Student: What stands out at this site on the target, a DUF1579 domain-containing protein from Pseudomonadota?
Target: MTIKAMMAGVALLAMSGTAFAEDSEEIMARLAALEGEWMLLDENGEVTDIVASTFRITASGSTLMERMFPDSPDGYEMLNVYHIDGDRVLMTHYCSAGNQPRLSAISTDEDRLSWEMESITNLSNPGDDHMHQAEFVFHGDDRLTTHWNSMSDGELSDESATFELQRRQ
Starting minibinder: KKRRITIRIRKEDDGTSFLMKMKDEDDDDDDNEEVLAVIRIADGRITITFNRPLTTGLMRFFFRIMLSLALSYFLRQRRRQ

In silico complex, binder last:
């Protein structure tokens, strides 16, 4: 065995690590930049006065709290709460369905964050509906696309729920 | 294979509609979107139209979100009067 084979193996590991290497503080900083109000778009891509989400930094800067549909008159507001756990970034989704999926972030590039469920609380039956995956796509500082995919009867849905949002200025 | 469901707002002179639309994830042509359901707010009324049955849990969940948004919008318009 030659040093060339070791160098090729090291180079492959280094490329893999640097290609996806965002530490938890860098990921959390991307999320913290979402602070503010985010509005739905109309068919023409123009901003409306309908608030989809608000994001607020709290807990002495350790936590980002998102309120989804905060103006809901029927209590259909949902929460997402984001924070670091060691080298990971977690989000707990407080769903109107009454369960709480906890998702961990997977950074694929500087414009995307993917989320995969690692645990859930209050899933009364294994087949009950719950969020399982999400993806946030950042289009600069003021435009956000989010995708949410659920599991029903133990299977991922063939559909995702997508929100196209613009920051209120 | 996978599909994306979105909510869009259509503002018209006589009312506002919330549209739940679906298209294939790989299709960038918005002209191929299918409208699954519409909630229209006009003349102090909310009208709901389903163009297709909502056959999956996600479709029904997303419609419930759309209904909540539409109701919030309707009540806010009444407060402005």
């Amino acid at each position: 065995m030659t040093i060339k084979a070791m160098m090729a193996g090291v180079a492959l590991l280094a490329m893999s690590g640097t290609a996806f290497a965002e530490d938890s503080e860098e990921i959390m900083a991307r999320l913290a930049a979402l602070e503010g109000e985010w509005m739905l778009l109309d068919e023409n891509g123009e901003v409306t006065d309908i608030v989809a989400s608000t994001f607020r930094i709290t807990a002495s800067g350790s936590t980002l709290m998102e309120r989804m549909f905060p103006d809901s008159p029927d209590g259909y507001e949902m929460l997402n709460v984001y924070h670091i756990d060691g080298d990971r970034v977690l989000m707990t989704h407080y769903c109107s369905a009454g369960n709480q999926p906890r998702l961990s972030a997977i950074s694929t590039d500087e414009d995307r964050l993917s989320w995969e469920m690692e645990s859930i609380t209050n899933l009364s039956n294994p087949g009950d509906d719950h969020m399982h995956q999400a993806e946030f796509v950042f289009h600069g500082d003021d435009r956000l696309t989010t995708h949410w995919n659920s599991m029903s009867d133990g299977e991922l849905s063939d559909e995702s729920a997508t929100f196209e949002l613009q920051r209120r200025q | 294979k996978k599909r994306r469901i979105t909510i869009r707002i259509r503002k018209e002179d006589d009312g506002t509609s919330f549209l739940m639309k679906m298209k294939d994830e790989d299709d960038d042509d918005d002209d191929n979107e299918e409208v699954l359901a519409v909630i229209r707010i006009a003349d102090g009324r909310i009208t709901i139209t389903f163009n297709r049955p909502l056959t999956t849990g996600l479709m029904r969940f997303f419609f419930r979100i759309m209904l909540s948004l539409a109701l919030s919008y309707f009540l806010r318009q009444r407060r402005r009067q």

Tutor: Target E159, a strand glutamate surrounded by binder R3, I5, T56, L58 and M59. The binder's first strand pairs with the target's backbone there, while its helix covers target F69, Y76, M78 and F163. Every structure and outcome here comes from prediction, not from laboratory measurement.

Student: With the starting binder as the baseline, how does T6V/M59I affect the favourability of binding?

Tutor: Predicted favourability falls sharply. T6 rests against target T162 and M59 against target E159, but the mutant has no reliable placement. Losing a hydroxyl or putting a branched residue in the helix could be responsible.

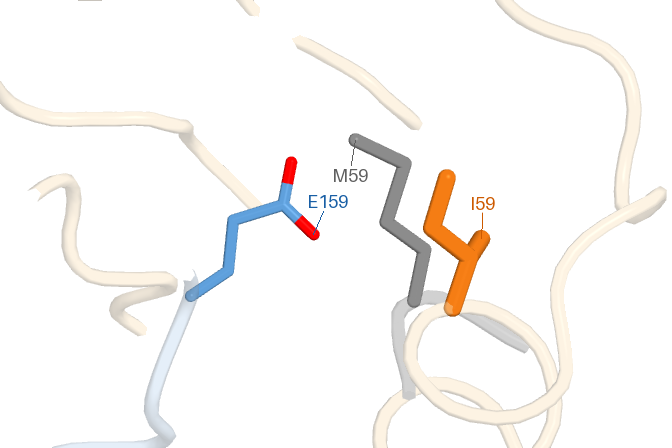
M59I near target E159, with the old side chain gray, the new one orange and target residues blue. Dashes in these pictures mark polar contacts in a single prediction; the text goes by what most predictions agree on, which may be fewer bonds.

Student: Does I9P/K11F make a better or a worse binder?

Tutor: A worse one, as modelled. P9 keeps a backbone hydrogen bond to target E43 but trades target T48 for L40, while F11 reaches T48, where K11 has no lasting contact. Several distant contacts fade, so proline may distort the strand.

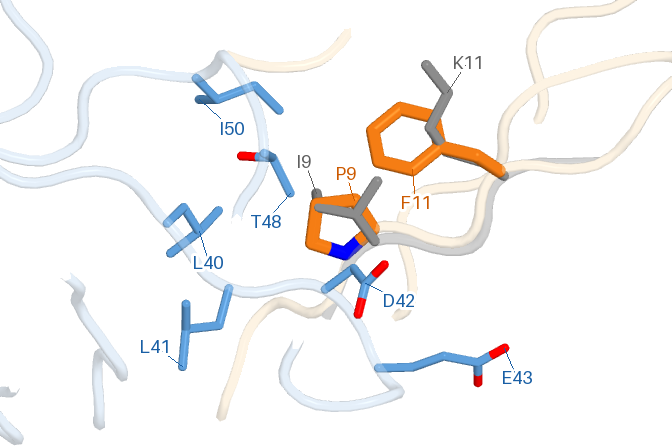
I9P/K11F beside target L40, D42, E43, T48 and I50.

Student: Is R3I/R4H enhancing, neutral or detrimental?

Tutor: Strongly detrimental to predicted affinity. R3 forms a salt bridge with target E159, and R4 lies against target H147. The mutant's position is uncertain, leaving no contacts to show which change matters.

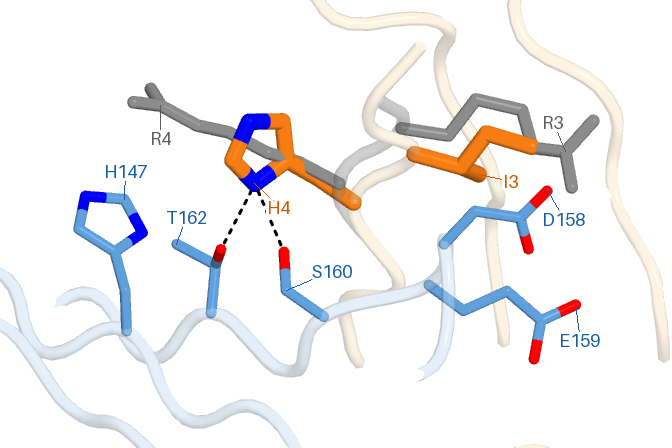
R3I/R4H with target H147, D158, E159 and S160.

Student: Is T6L/L69I tighter or looser than the baseline?

Tutor: Much looser in the prediction, with no dependable pose. Besides replacing T6 at target T162, it reshapes L69, which nestles against target L40 and F69. Isoleucine's branch near the backbone may fit poorly there.

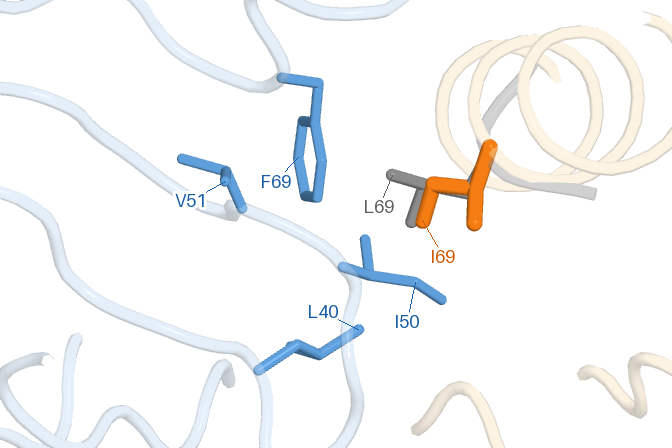
L69I among target L40, I50, V51 and F69.

Student: Does T6S/L69M gain or lose affinity?

Tutor: It loses predicted affinity. M69 still meets target L40 and F69, but S6 only grazes target T162. Threonine's methyl may help, though the accompanying methionine could also cost something.

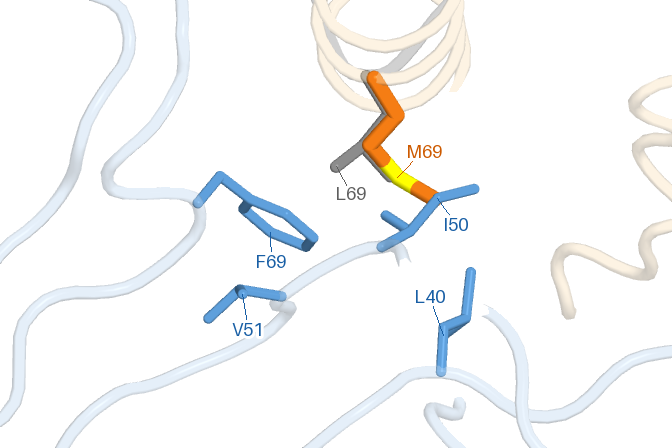
L69M among target L40, I50, V51 and F69.

Student: Any binding penalty from R10H/R80N?

Tutor: Yes, a large predicted one, and no trustworthy arrangement emerges. R10 pairs with target E43 and R80 with target D49. Shorter, largely uncharged replacements would probably give up both salt bridges.

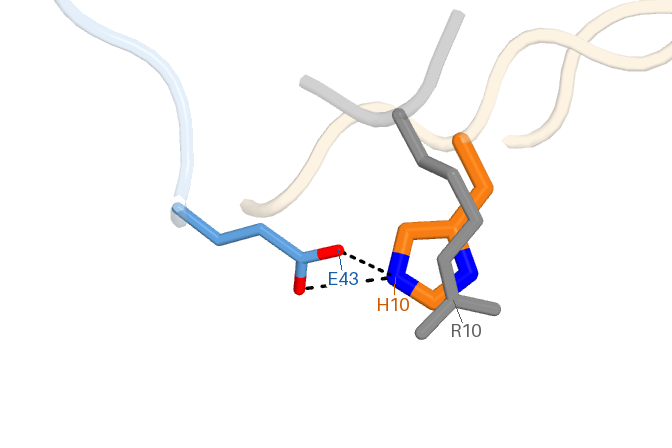
R10H next to target E43.

Student: What does R4N/I7S do to the favourability of binding?

Tutor: It drops steeply in the model, which cannot settle on a pose. R4 contacts target H147, while I7 only brushes target T162. Two small polar residues might weaken the strand itself.

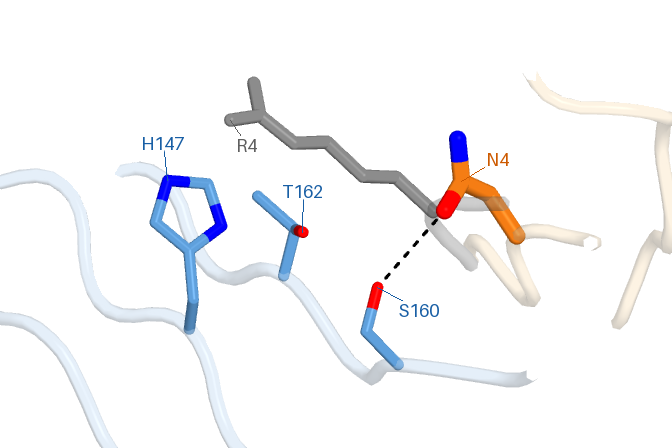
R4N near target H147, S160 and T162.

Student: Better or worse with I5V/L71W?

Tutor: Far worse, by prediction, and the placement is unclear. I5 touches target E159 and pairs its backbone with target S160 and T162; L71 meets target P73. Valine may underfill its space, or tryptophan may crowd the target's loop.

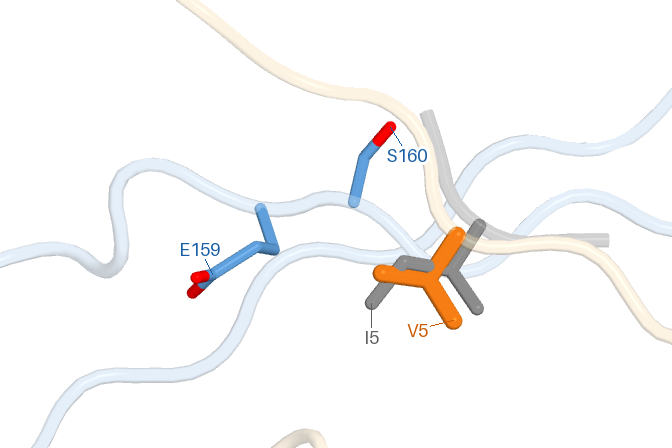
I5V beside target E159 and S160.

Student: How would you classify R8E/I9L?

Tutor: As highly detrimental to computed affinity, with no credible pose. R8 lies against target E43 and E164, where another glutamate would plausibly be repelled. Leucine may also alter I9's fit against target D42, T48 and I50.

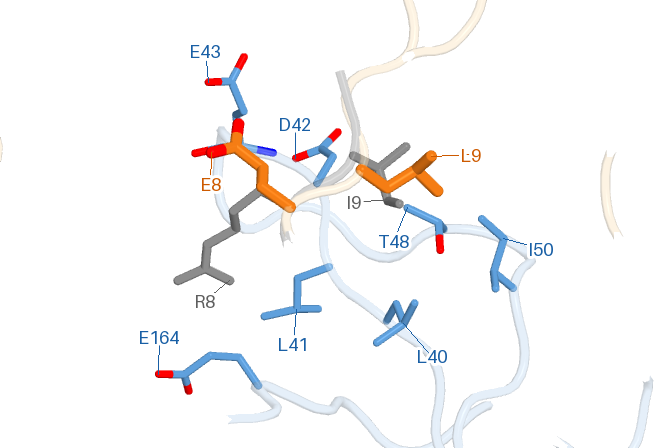
R8E/I9L laid onto the earlier design's pose, with target D42, E43, T48, I50 and E164.

Student: Tighter or looser with R3W/R4P?

Tutor: Predicted to be far looser, with its position unresolved. R3's backbone bonds to target D158 and S160. Proline next door, replacing the contact with target H147, could disrupt that strand, although bulky tryptophan is also suspect.

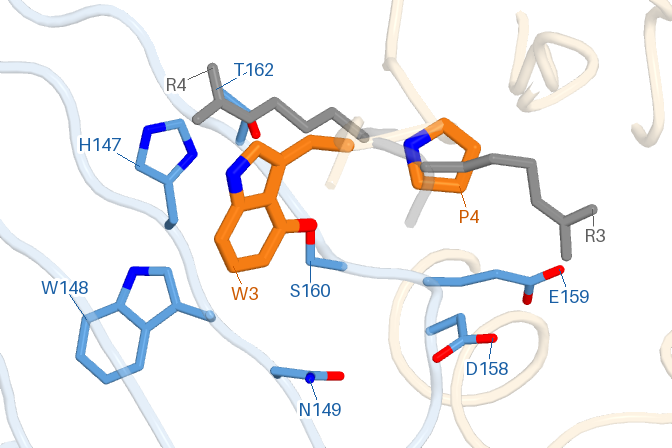
R3W/R4P with target H147, D158, E159 and S160.

Student: Is affinity gained or lost with R3I/R64K?

Tutor: Much is lost, the prediction says, along with any clear pose. R3 gives up its charge beside target E159. R64 bridges to target D74 and leans on target Y76; lysine stays positive but lacks arginine's flat tip, which may matter.

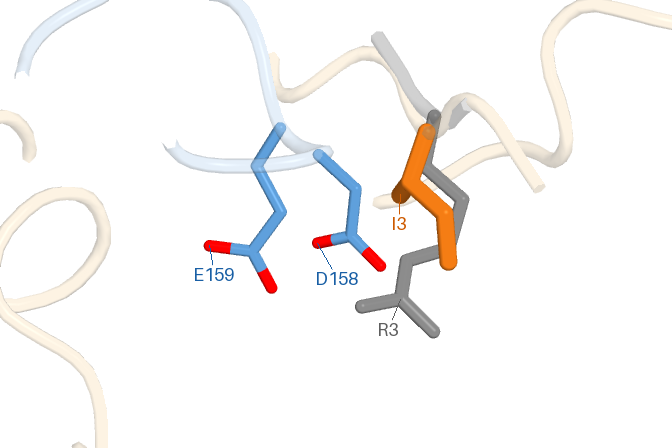
R3I beside target D158 and E159.

Student: Does R4H/E33A carry a penalty?

Tutor: None; it brings a predicted bonus and becomes the baseline. H4 keeps the contact with target H147, and neither E33 nor A33 steadily touches the target. Binder K2 gains a hydrogen bond to target S157, I9 a backbone bond to target L41, and R8 a salt bridge to target E164, while R80 loses its bridge to target D49. Removing a negative charge might suit this acidic site, but neither change is tested alone.

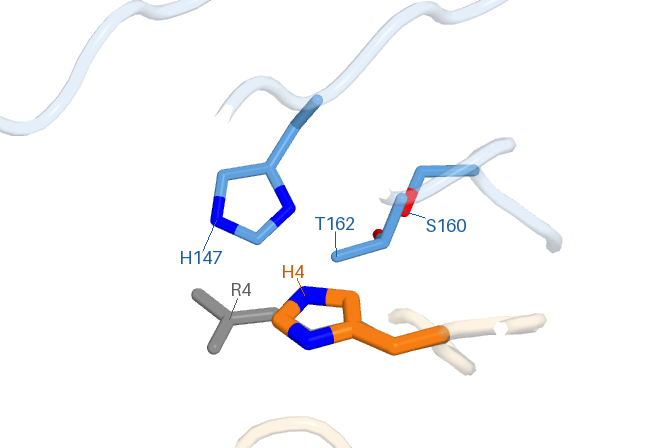
R4H near target H147, S160 and T162.

Student: From that baseline, how does favourability respond to R3I/I9P?

Tutor: It goes far down in the prediction. I3 keeps the backbone pairing and touches target E159. P9, lacking an amide hydrogen, loses the bond to target L41, and the new K2 and R8 bonds disappear too. Both I9P mutants fare badly, which casts suspicion on proline.

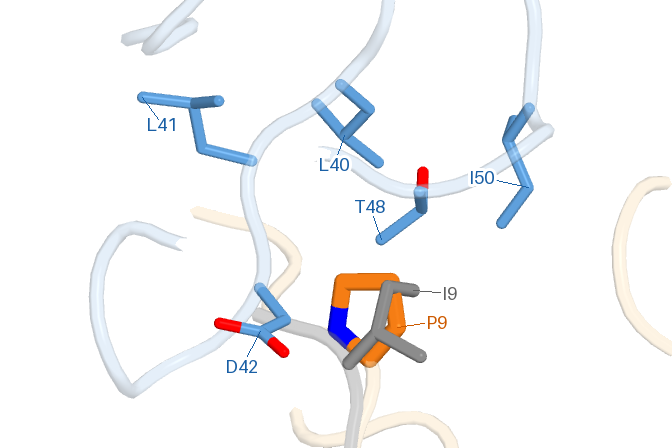
I9P among target L40, L41, D42, T48 and I50.

Student: Does R3I/F62M give a better or a worse binder?

Tutor: A better one, computationally, and it becomes the baseline. I3 again holds the backbone bonds and lies against target E159. M62 meets target A161 and F163, as F62 does; binder L58 gains target A161, while binder F61 loses target C95. Flexible methionine may let the helix settle differently. R3I also appears in three losing mutants, so its effect seems to depend on the accompanying changes.

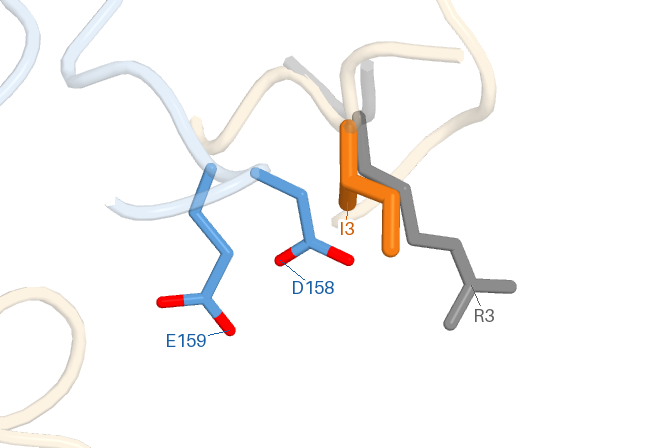
R3I beside target D158 and E159.

Student: And R8K/L71R: enhancing, neutral or detrimental?

Tutor: About neutral for predicted affinity, so the baseline stays. K8 preserves the salt bridge to target E164. R71 forms one with target D74, which L71 only skims, but binder R64 loses its own, and K2 loses its bond to target S157. The gains and losses may cancel.

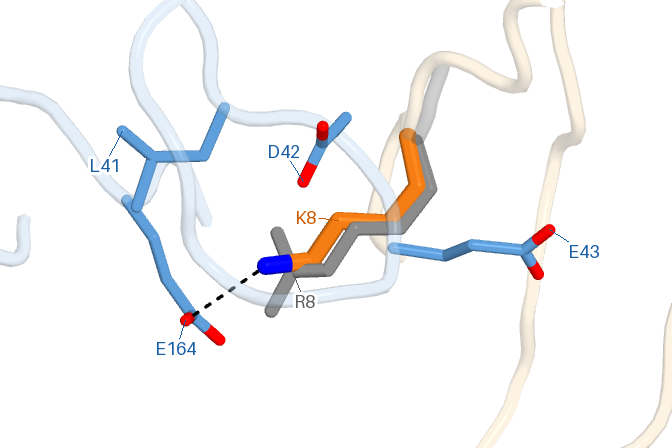
R8K near target L41, D42, E43 and E164.

Student: Which design is best overall?

Tutor: The one carrying R3I/R4H/E33A/F62M, predicted to bind far better than the start, with a confident interface. It includes R3I/R4H, a pair that fares badly by itself, for reasons the contacts don't reveal.
Final binder: KKIHITIRIRKEDDGTSFLMKMKDEDDDDDDNAEVLAVIRIADGRITITFNRPLTTGLMRFMFRIMLSLALSYFLRQRRRQ

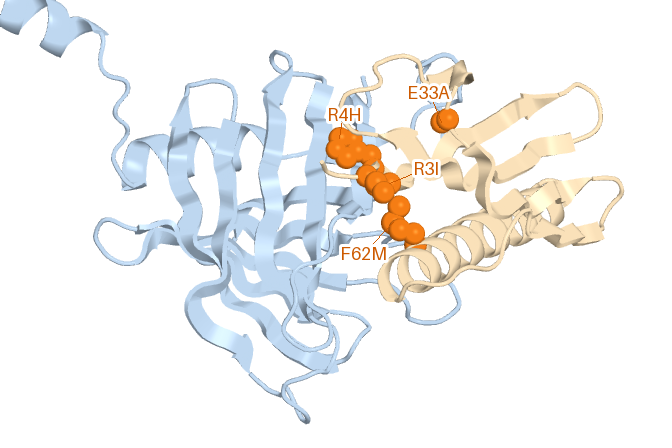
The final complex, with the target pale blue, the binder pale orange and side chains that differ from the start as orange spheres.

Student: So what does this target want?

Tutor: The predictions favor a binder strand whose backbone pairs with target D158, S160 and T162 through I3 and I5, and with target E43 through I9. Along it, they favor histidine at 4 against target H147, threonine at 6 against target T162, and isoleucine at 9 against target I50.

On the helix, they favor hydrophobic F61, M62, I65 and L69, covering target M78, F163, Y76, F69 and L40. Positive side chains at binder 8, 10 and 64 meet target E164, E43 and D74, with lysine apparently tolerated at 8.

They disfavor proline in the first strand, an acid at 8, and the replacements tried at 6 and 69. Since all changes come in pairs, these single-position preferences remain inferences.